# Tuning a minibinder against a PadR-family regulator

The target is a transcription regulator containing a PadR N-terminal domain. Its binding site combines a helical surface with neighboring strands and loops.

Target sequence: MQSNSADGNLLRGTLDFLLLASLEHGPLYGLRIIQDVQQRTGGHFNFKEGTLYPALHRLEKRALLRAETRPSDTGGPPRKYYHLTPTGLSELTRQREEQRAHARALRPYLEFS

Starting 65-residue minibinder: DYEFTDEEFLEVMYAFAREIKARRLGLPISAAPGLELTNADVHYAFENYPLEFEAYLERVRRAKQ

The two are predicted to dock like this:
Amino acid sequence: MQSNSADGNLLRGTLDFLLLASLEHGPLYGLRIIQDVQQRTGGHFNFKEGTLYPALHRLEKRALLRAETRPSDTGGPPRKYYHLTPTGLSELTRQREEQRAHARALRPYLEFS
Amino acid sequence: DYEFTDEEFLEVMYAFAREIKARRLGLPISAAPGLELTNADVHYAFENYPLEFEAYLERVRRAKQ
Repeated sequence: MQSNSADGNLLRGTLDFLLLASLEHGPLYGLRIIQDVQQRTGGHFNFKEGTLYPALHRLEKRALLRAETRPSDTGGPPRKYYHLTPTGLSELTRQREEQRAHARALRPYLEFS
Repeated sequence: DYEFTDEEFLEVMYAFAREIKARRLGLPISAAPGLELTNADVHYAFENYPLEFEAYLERVRRAKQ
């Protein structure tokens, strides 16, 4: 089933948050970011290249992450790794608290009364 | 500067990936628009040629200004 707008429109703030959060514990390349988000959200978000790379580009332009080309873990060709910058970490912290506040605000409407 | 929409960025991204694929197959650049892309082809181009992609993107941006 095709998600109506999970990839880019309604949930852009959530997309940015998930991308920043995926990089919190170390740099990842694009395919690994997709896998991390898919696994940690139980399959709820399954980003495709057409969603992932434009979003990474926007976050890079905002200096929230930076790219570095380095050897892959398997010794294959070099890969482009994305690093969370100090500004990106601050933004992640802010967005995480906003997501928590949002979740709290919605709780009465998501629970059976 | 000209700001790409997500759709425009995606179009440039796929065009670049096709050019990289043509190069890998030993085909002329003129064959690139006709090549089919897999997800692996796109990841390969972006993960391995980031500086070339940035130059490619800048050339397209200047052409749109």

All structures and binding effects here are computed, not measured, and may be mistaken. Each variant mutates the running best binder, initially the starting design, and is compared with it.

## 1. F46M

Problem: Which way does predicted affinity move with F46M?

Solution: Sharply upward. With Phe46 in helix 3, the binder has no reliable docking position; with Met46, it settles that side chain against target Tyr53. Flexible methionine may fit beside this ring better than rigid phenylalanine. F46M is carried forward.

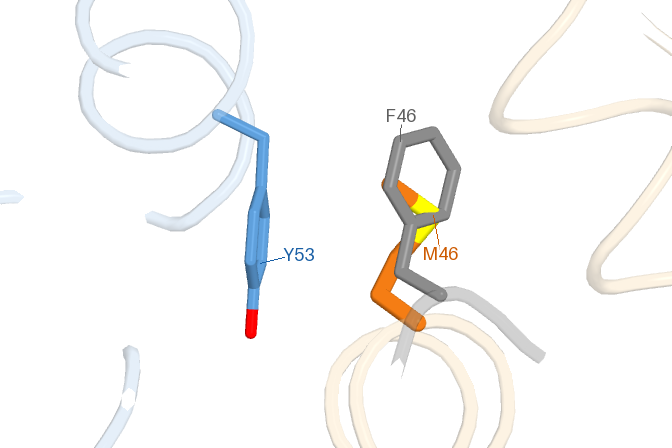
F46M beside target Tyr53, with the old side chain gray, the new one orange and target residues blue. Throughout, dashed lines are the polar contacts of just the one model drawn; the text goes by what most predictions agree on, which may be fewer bonds.

## 2. F9T

Problem: F9T would impair recognition of the target. True?

Solution: True, and severely so in the prediction. Binder Phe9, in helix 1, rests against target Tyr53, Pro54 and His57. Threonine is probably too small to cover this patch of rings, and no dependable complex emerges.

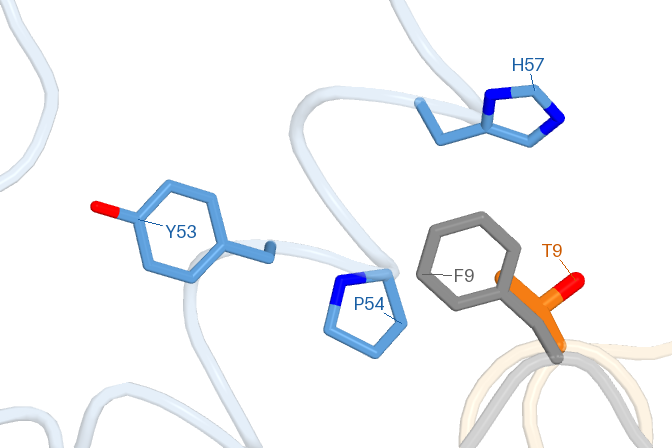
F9T with target Tyr53, Pro54 and His57.

## 3. F9Y/M13K

Problem: Is F9Y/M13K a gain-of-affinity pair?

Solution: No, predicted affinity falls steeply. Binder Phe9 and Met13 both touch target Tyr53 from helix 1, and the variant no longer docks convincingly. Burying a new hydroxyl or charge could be costly, but this pair cannot separate the two.

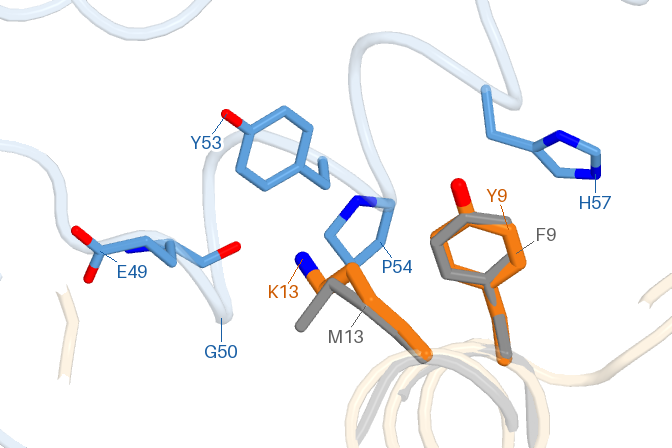
F9Y/M13K laid onto the earlier design's pose, with target Glu49, Gly50, Tyr53, Pro54 and His57.

## 4. M46Y/P50A

Problem: What's the binding verdict on M46Y/P50A?

Solution: Unfavorable: weaker predicted binding. Binder Tyr46 still meets target Tyr53 and adds a hydrogen bond to target Tyr82, while binder Ala50, in helix 4, keeps proline's contact with target Lys80. These contacts do not explain the decline.

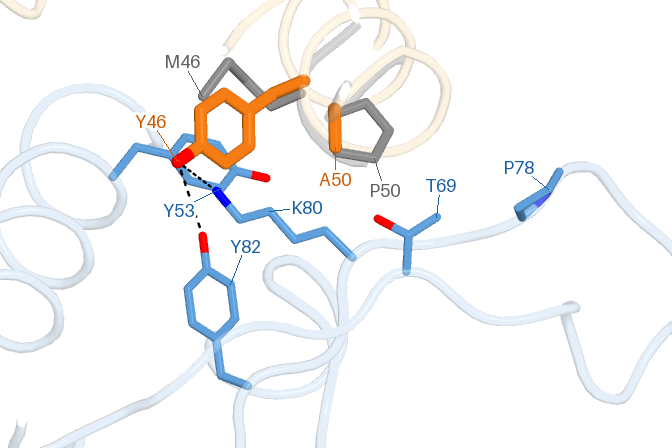
M46Y/P50A with target Tyr53, Thr69, Pro78, Lys80 and Tyr82.

## 5. D6S

Problem: In which direction does D6S move the expected affinity?

Solution: Far downward. Binder Asp6, in helix 1, touches target Pro54 and forms a salt bridge with target Arg58. Neutral serine cannot supply that charge pairing, which may be why the binder's placement becomes uncertain.

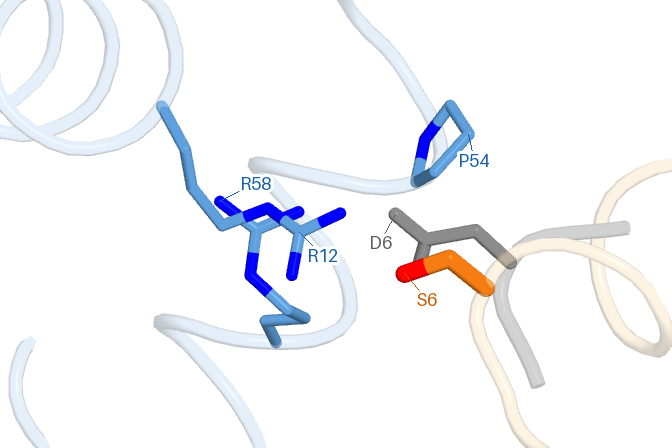
D6S with target Arg12, Pro54 and Arg58.

## 6. F9S

Problem: True or false: F9S would impair recognition.

Solution: True; modelled recognition suffers greatly. The binder loses the ring that covers target Tyr53, Pro54 and His57, and lacks a credible docking position. As with threonine, a small polar side chain seems inadequate here.

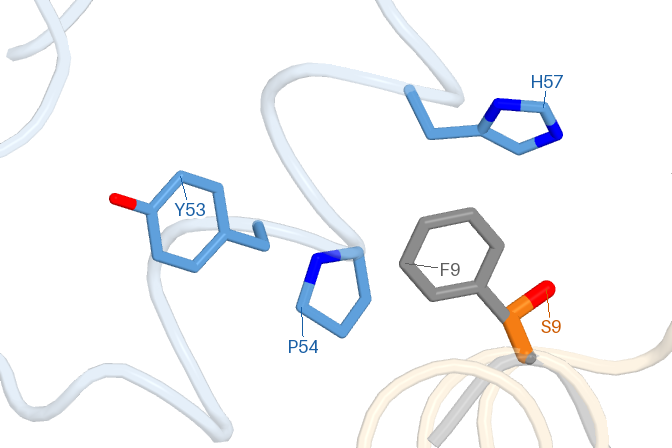
F9S laid onto the earlier design's pose, with target Tyr53, Pro54 and His57.

## 7. E47K

Problem: Is E47K a gain-of-affinity mutation?

Solution: No, it greatly reduces computed affinity. Binder Glu47, in helix 3, hydrogen-bonds to the target's Gly30 and Leu31 backbone and to its Tyr53, and pairs with its Arg79. Lysine cannot accept hydrogen bonds and would likely repel the arginine; no reliable complex remains.

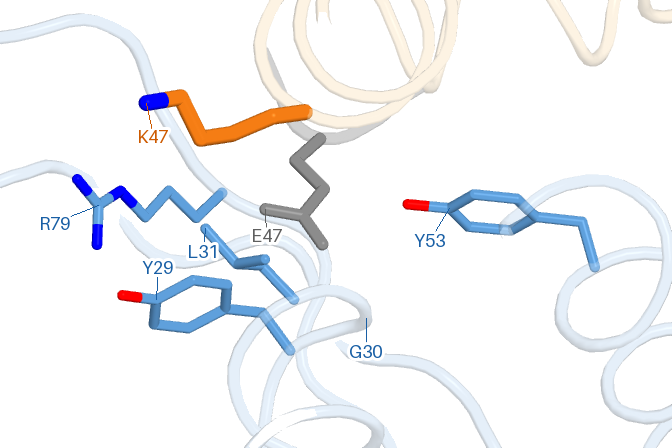
E47K with target Tyr29, Gly30, Leu31, Tyr53 and Arg79.

## 8. N48E/L57G

Problem: What's the verdict on N48E/L57G?

Solution: Unfavorable: binding is expected to weaken. Binder Glu48, in helix 3, touches target Pro77 as asparagine does. In helix 4, binder Leu57 only grazes target His57, and glycine makes no lasting contact. Binder Asp6 also loses contact with target Pro54. Glycine may loosen the helix, though neither mutation is tested alone.

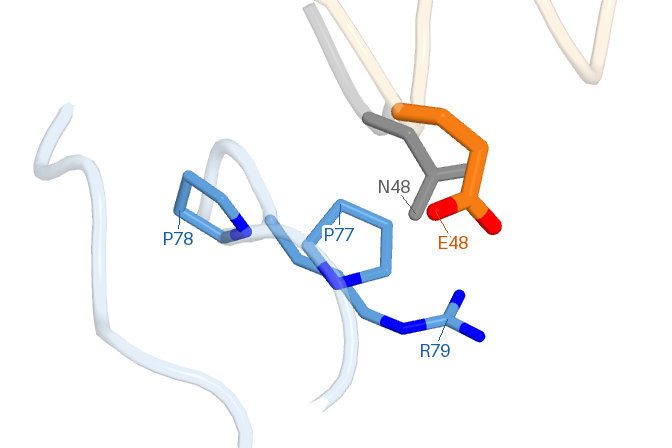
N48E with target Pro77, Pro78 and Arg79.

## 9. Y14F/M46R

Problem: Where does predicted affinity go with Y14F/M46R?

Solution: Downward. In helix 1, binder Phe14 loses tyrosine's faint contact with target Gly50. Binder Arg46 still lies against target Tyr53 but brings positive charge near target Lys80, a plausible penalty. Binder Pro50 and Leu51 gain contacts with target Pro78 and Thr69, respectively, while binder Asp6 leaves target Pro54. Either mutation could contribute.

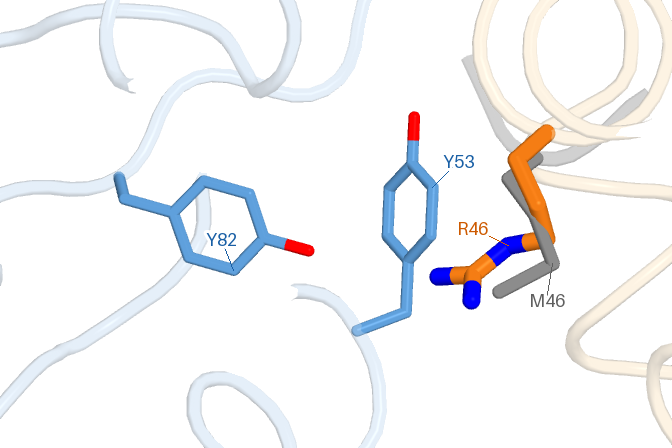
M46R with target Tyr53 and Tyr82.

## 10. F9M/H43R

Problem: F9M/H43R would impair recognition. Is that so?

Solution: Yes, the predicted loss is large. Binder His43, in helix 3, both presses against and hydrogen-bonds to target Tyr53, which binder Phe9 also touches. Replacing both rings with flexible chains may dismantle this fit. Docking becomes uncertain, and each mutation's share is unknown.

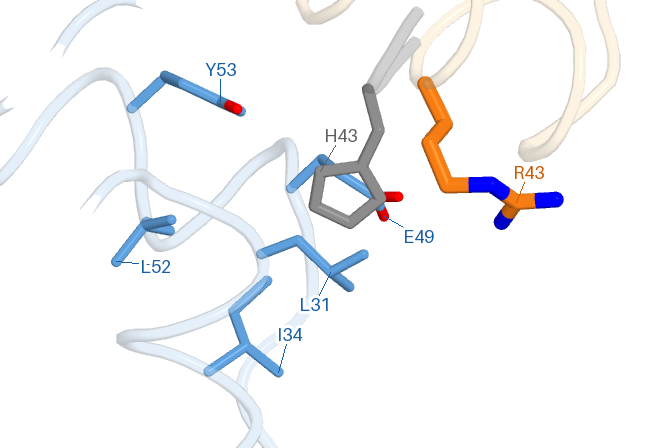
H43R with target Leu31, Ile34, Glu49, Leu52 and Tyr53.

## 11. E54Y

Problem: Does E54Y bring a gain in affinity?

Solution: No, it reduces predicted affinity. Binder Glu54, in helix 4, forms a salt bridge with target Lys80. Tyrosine removes the charge and adds bulk, either of which might explain why the variant has no dependable placement.

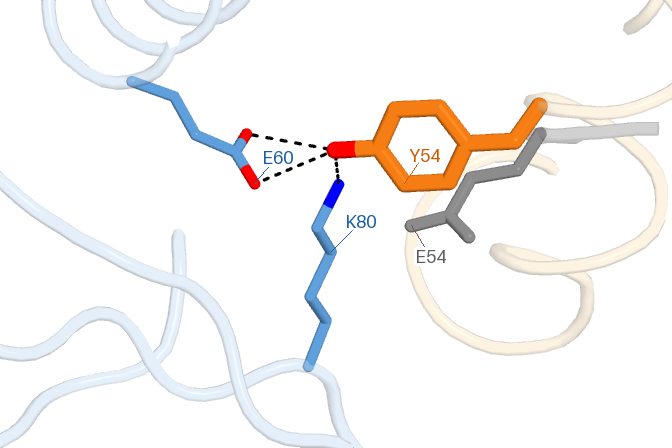
E54Y with target Glu60 and Lys80.

## 12. N39S/E47D

Problem: What's the binding verdict on N39S/E47D?

Solution: Favorable: much stronger predicted binding. In helix 3, binder Ser39 hydrogen-bonds to target Glu49, which asparagine merely touches. Binder Asp47 keeps the bonds to target Gly30, Leu31 and Tyr53, adding contact with target Tyr29 and a backbone-to-backbone hydrogen bond with target Lys80. The salt bridge to target Arg79 goes, but binder Asn48 now hydrogen-bonds to that arginine.

Shorter side chains may let the helix sit closer, although neither mutation can take sole credit. Both are carried forward.

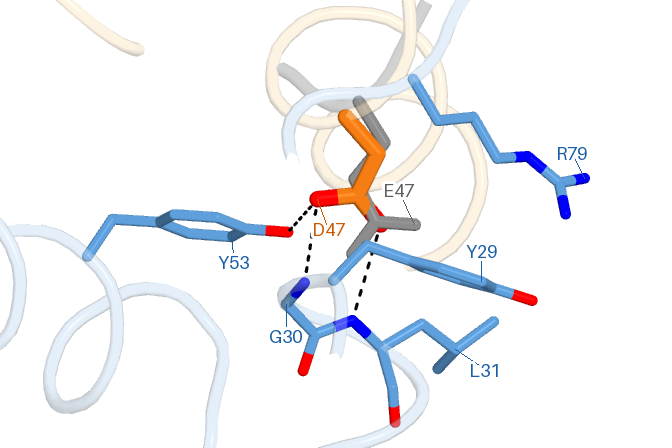
E47D with target Tyr29, Gly30, Leu31, Tyr53 and Arg79.

## 13. D6Y

Problem: Which way does D6Y move computed affinity?

Solution: Steeply downward. In the running best, binder Asp6 forms salt bridges with target Arg12 and Arg58. Tyrosine still touches target Pro54 and gains a hydrogen bond to the target's Gly50 backbone, apparently poor compensation for the lost charge.

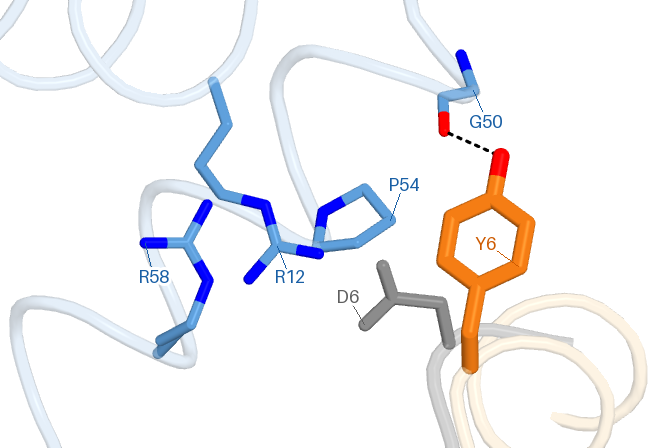
D6Y with target Arg12, Gly50, Pro54 and Arg58.

## 14. L10A

Problem: L10A would impair recognition of the target. True?

Solution: Not true; recognition is predicted to improve. Binder Leu10, in helix 1, touches target Gly50 and Pro54, whereas alanine reaches only Gly50. New hydrogen bonds join binder Tyr14 to the target's Gly50 backbone and binder His43 to target Glu49. Less bulk probably lets these partners approach. L10A is carried forward.

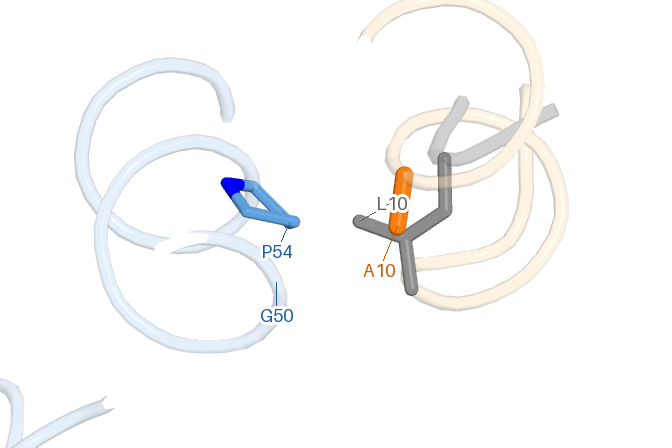
L10A with target Gly50 and Pro54.

## 15. D6I

Problem: Is D6I a gain-of-affinity mutation?

Solution: No, expected affinity drops heavily. Binder Asp6 engages target Pro54 and Arg58, but isoleucine finds no stable partner. The binder shifts, and its Asn48 loses the hydrogen bond to target Arg79. Negative charge at binder position 6 again appears to anchor the complex.

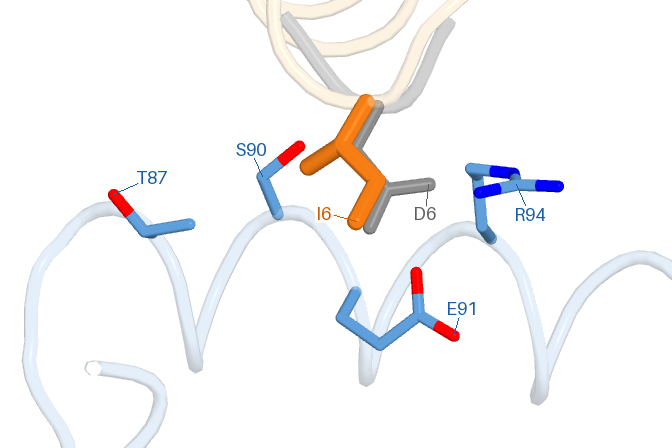
D6I with the old binder laid onto the new pose, showing target Thr87, Ser90, Glu91 and Arg94.

## 16. F9Y

Problem: What's the verdict on F9Y alone?

Solution: Indifferent: no real change in predicted binding. Binder Tyr9 preserves the contacts with target Tyr53, Pro54 and His57, and binder Tyr14 gains packing against target Gly50. This points toward M13K as the trouble in variant 3, though the surrounding binder has since changed. F9Y is not carried forward.

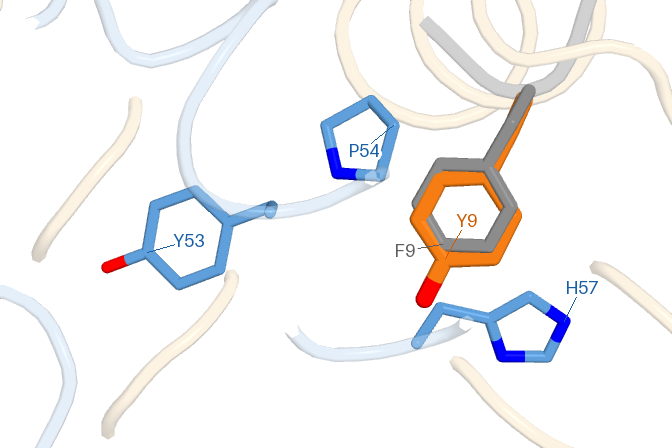
F9Y with target Tyr53, Pro54 and His57.

## What this target wants

The overall best is variant 14, L10A/N39S/F46M/E47D relative to the start, and it is predicted to bind far better than that design.

Final sequence: DYEFTDEEFAEVMYAFAREIKARRLGLPISAAPGLELTSADVHYAMDNYPLEFEAYLERVRRAKQ

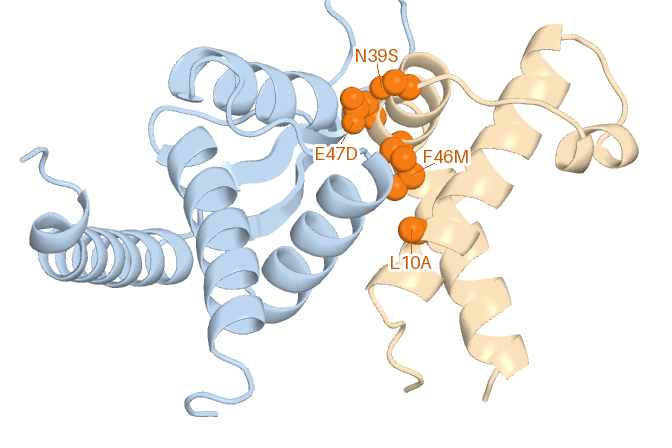
The final complex, with the target pale blue, the binder pale orange and side chains that differ from the start as orange spheres.

The predictions favor a binder whose helices 1 and 3 enclose target Tyr53, using an aromatic ring at position 9, methionine at 46, and Met13 and His43 alongside. They favor aspartate at binder position 6, facing target Arg58, and an acid at 47, facing the target's Gly30 and Leu31 backbone. Compact side chains also do well on the binder: Ala10 by itself, and Ser39 with Asp47 as a pair.

They disfavor removing the binder's charge at 6, reversing it at 47, or placing small polar residues at 9. Tyrosine at 54 also fares worse, although in the final complex binder Glu54 lies near like-charged target Glu60 and lacks its earlier salt bridge. Positive residues at binder positions 13, 43 and 46, around target Tyr53, look best avoided too, though each is tested only alongside another mutation.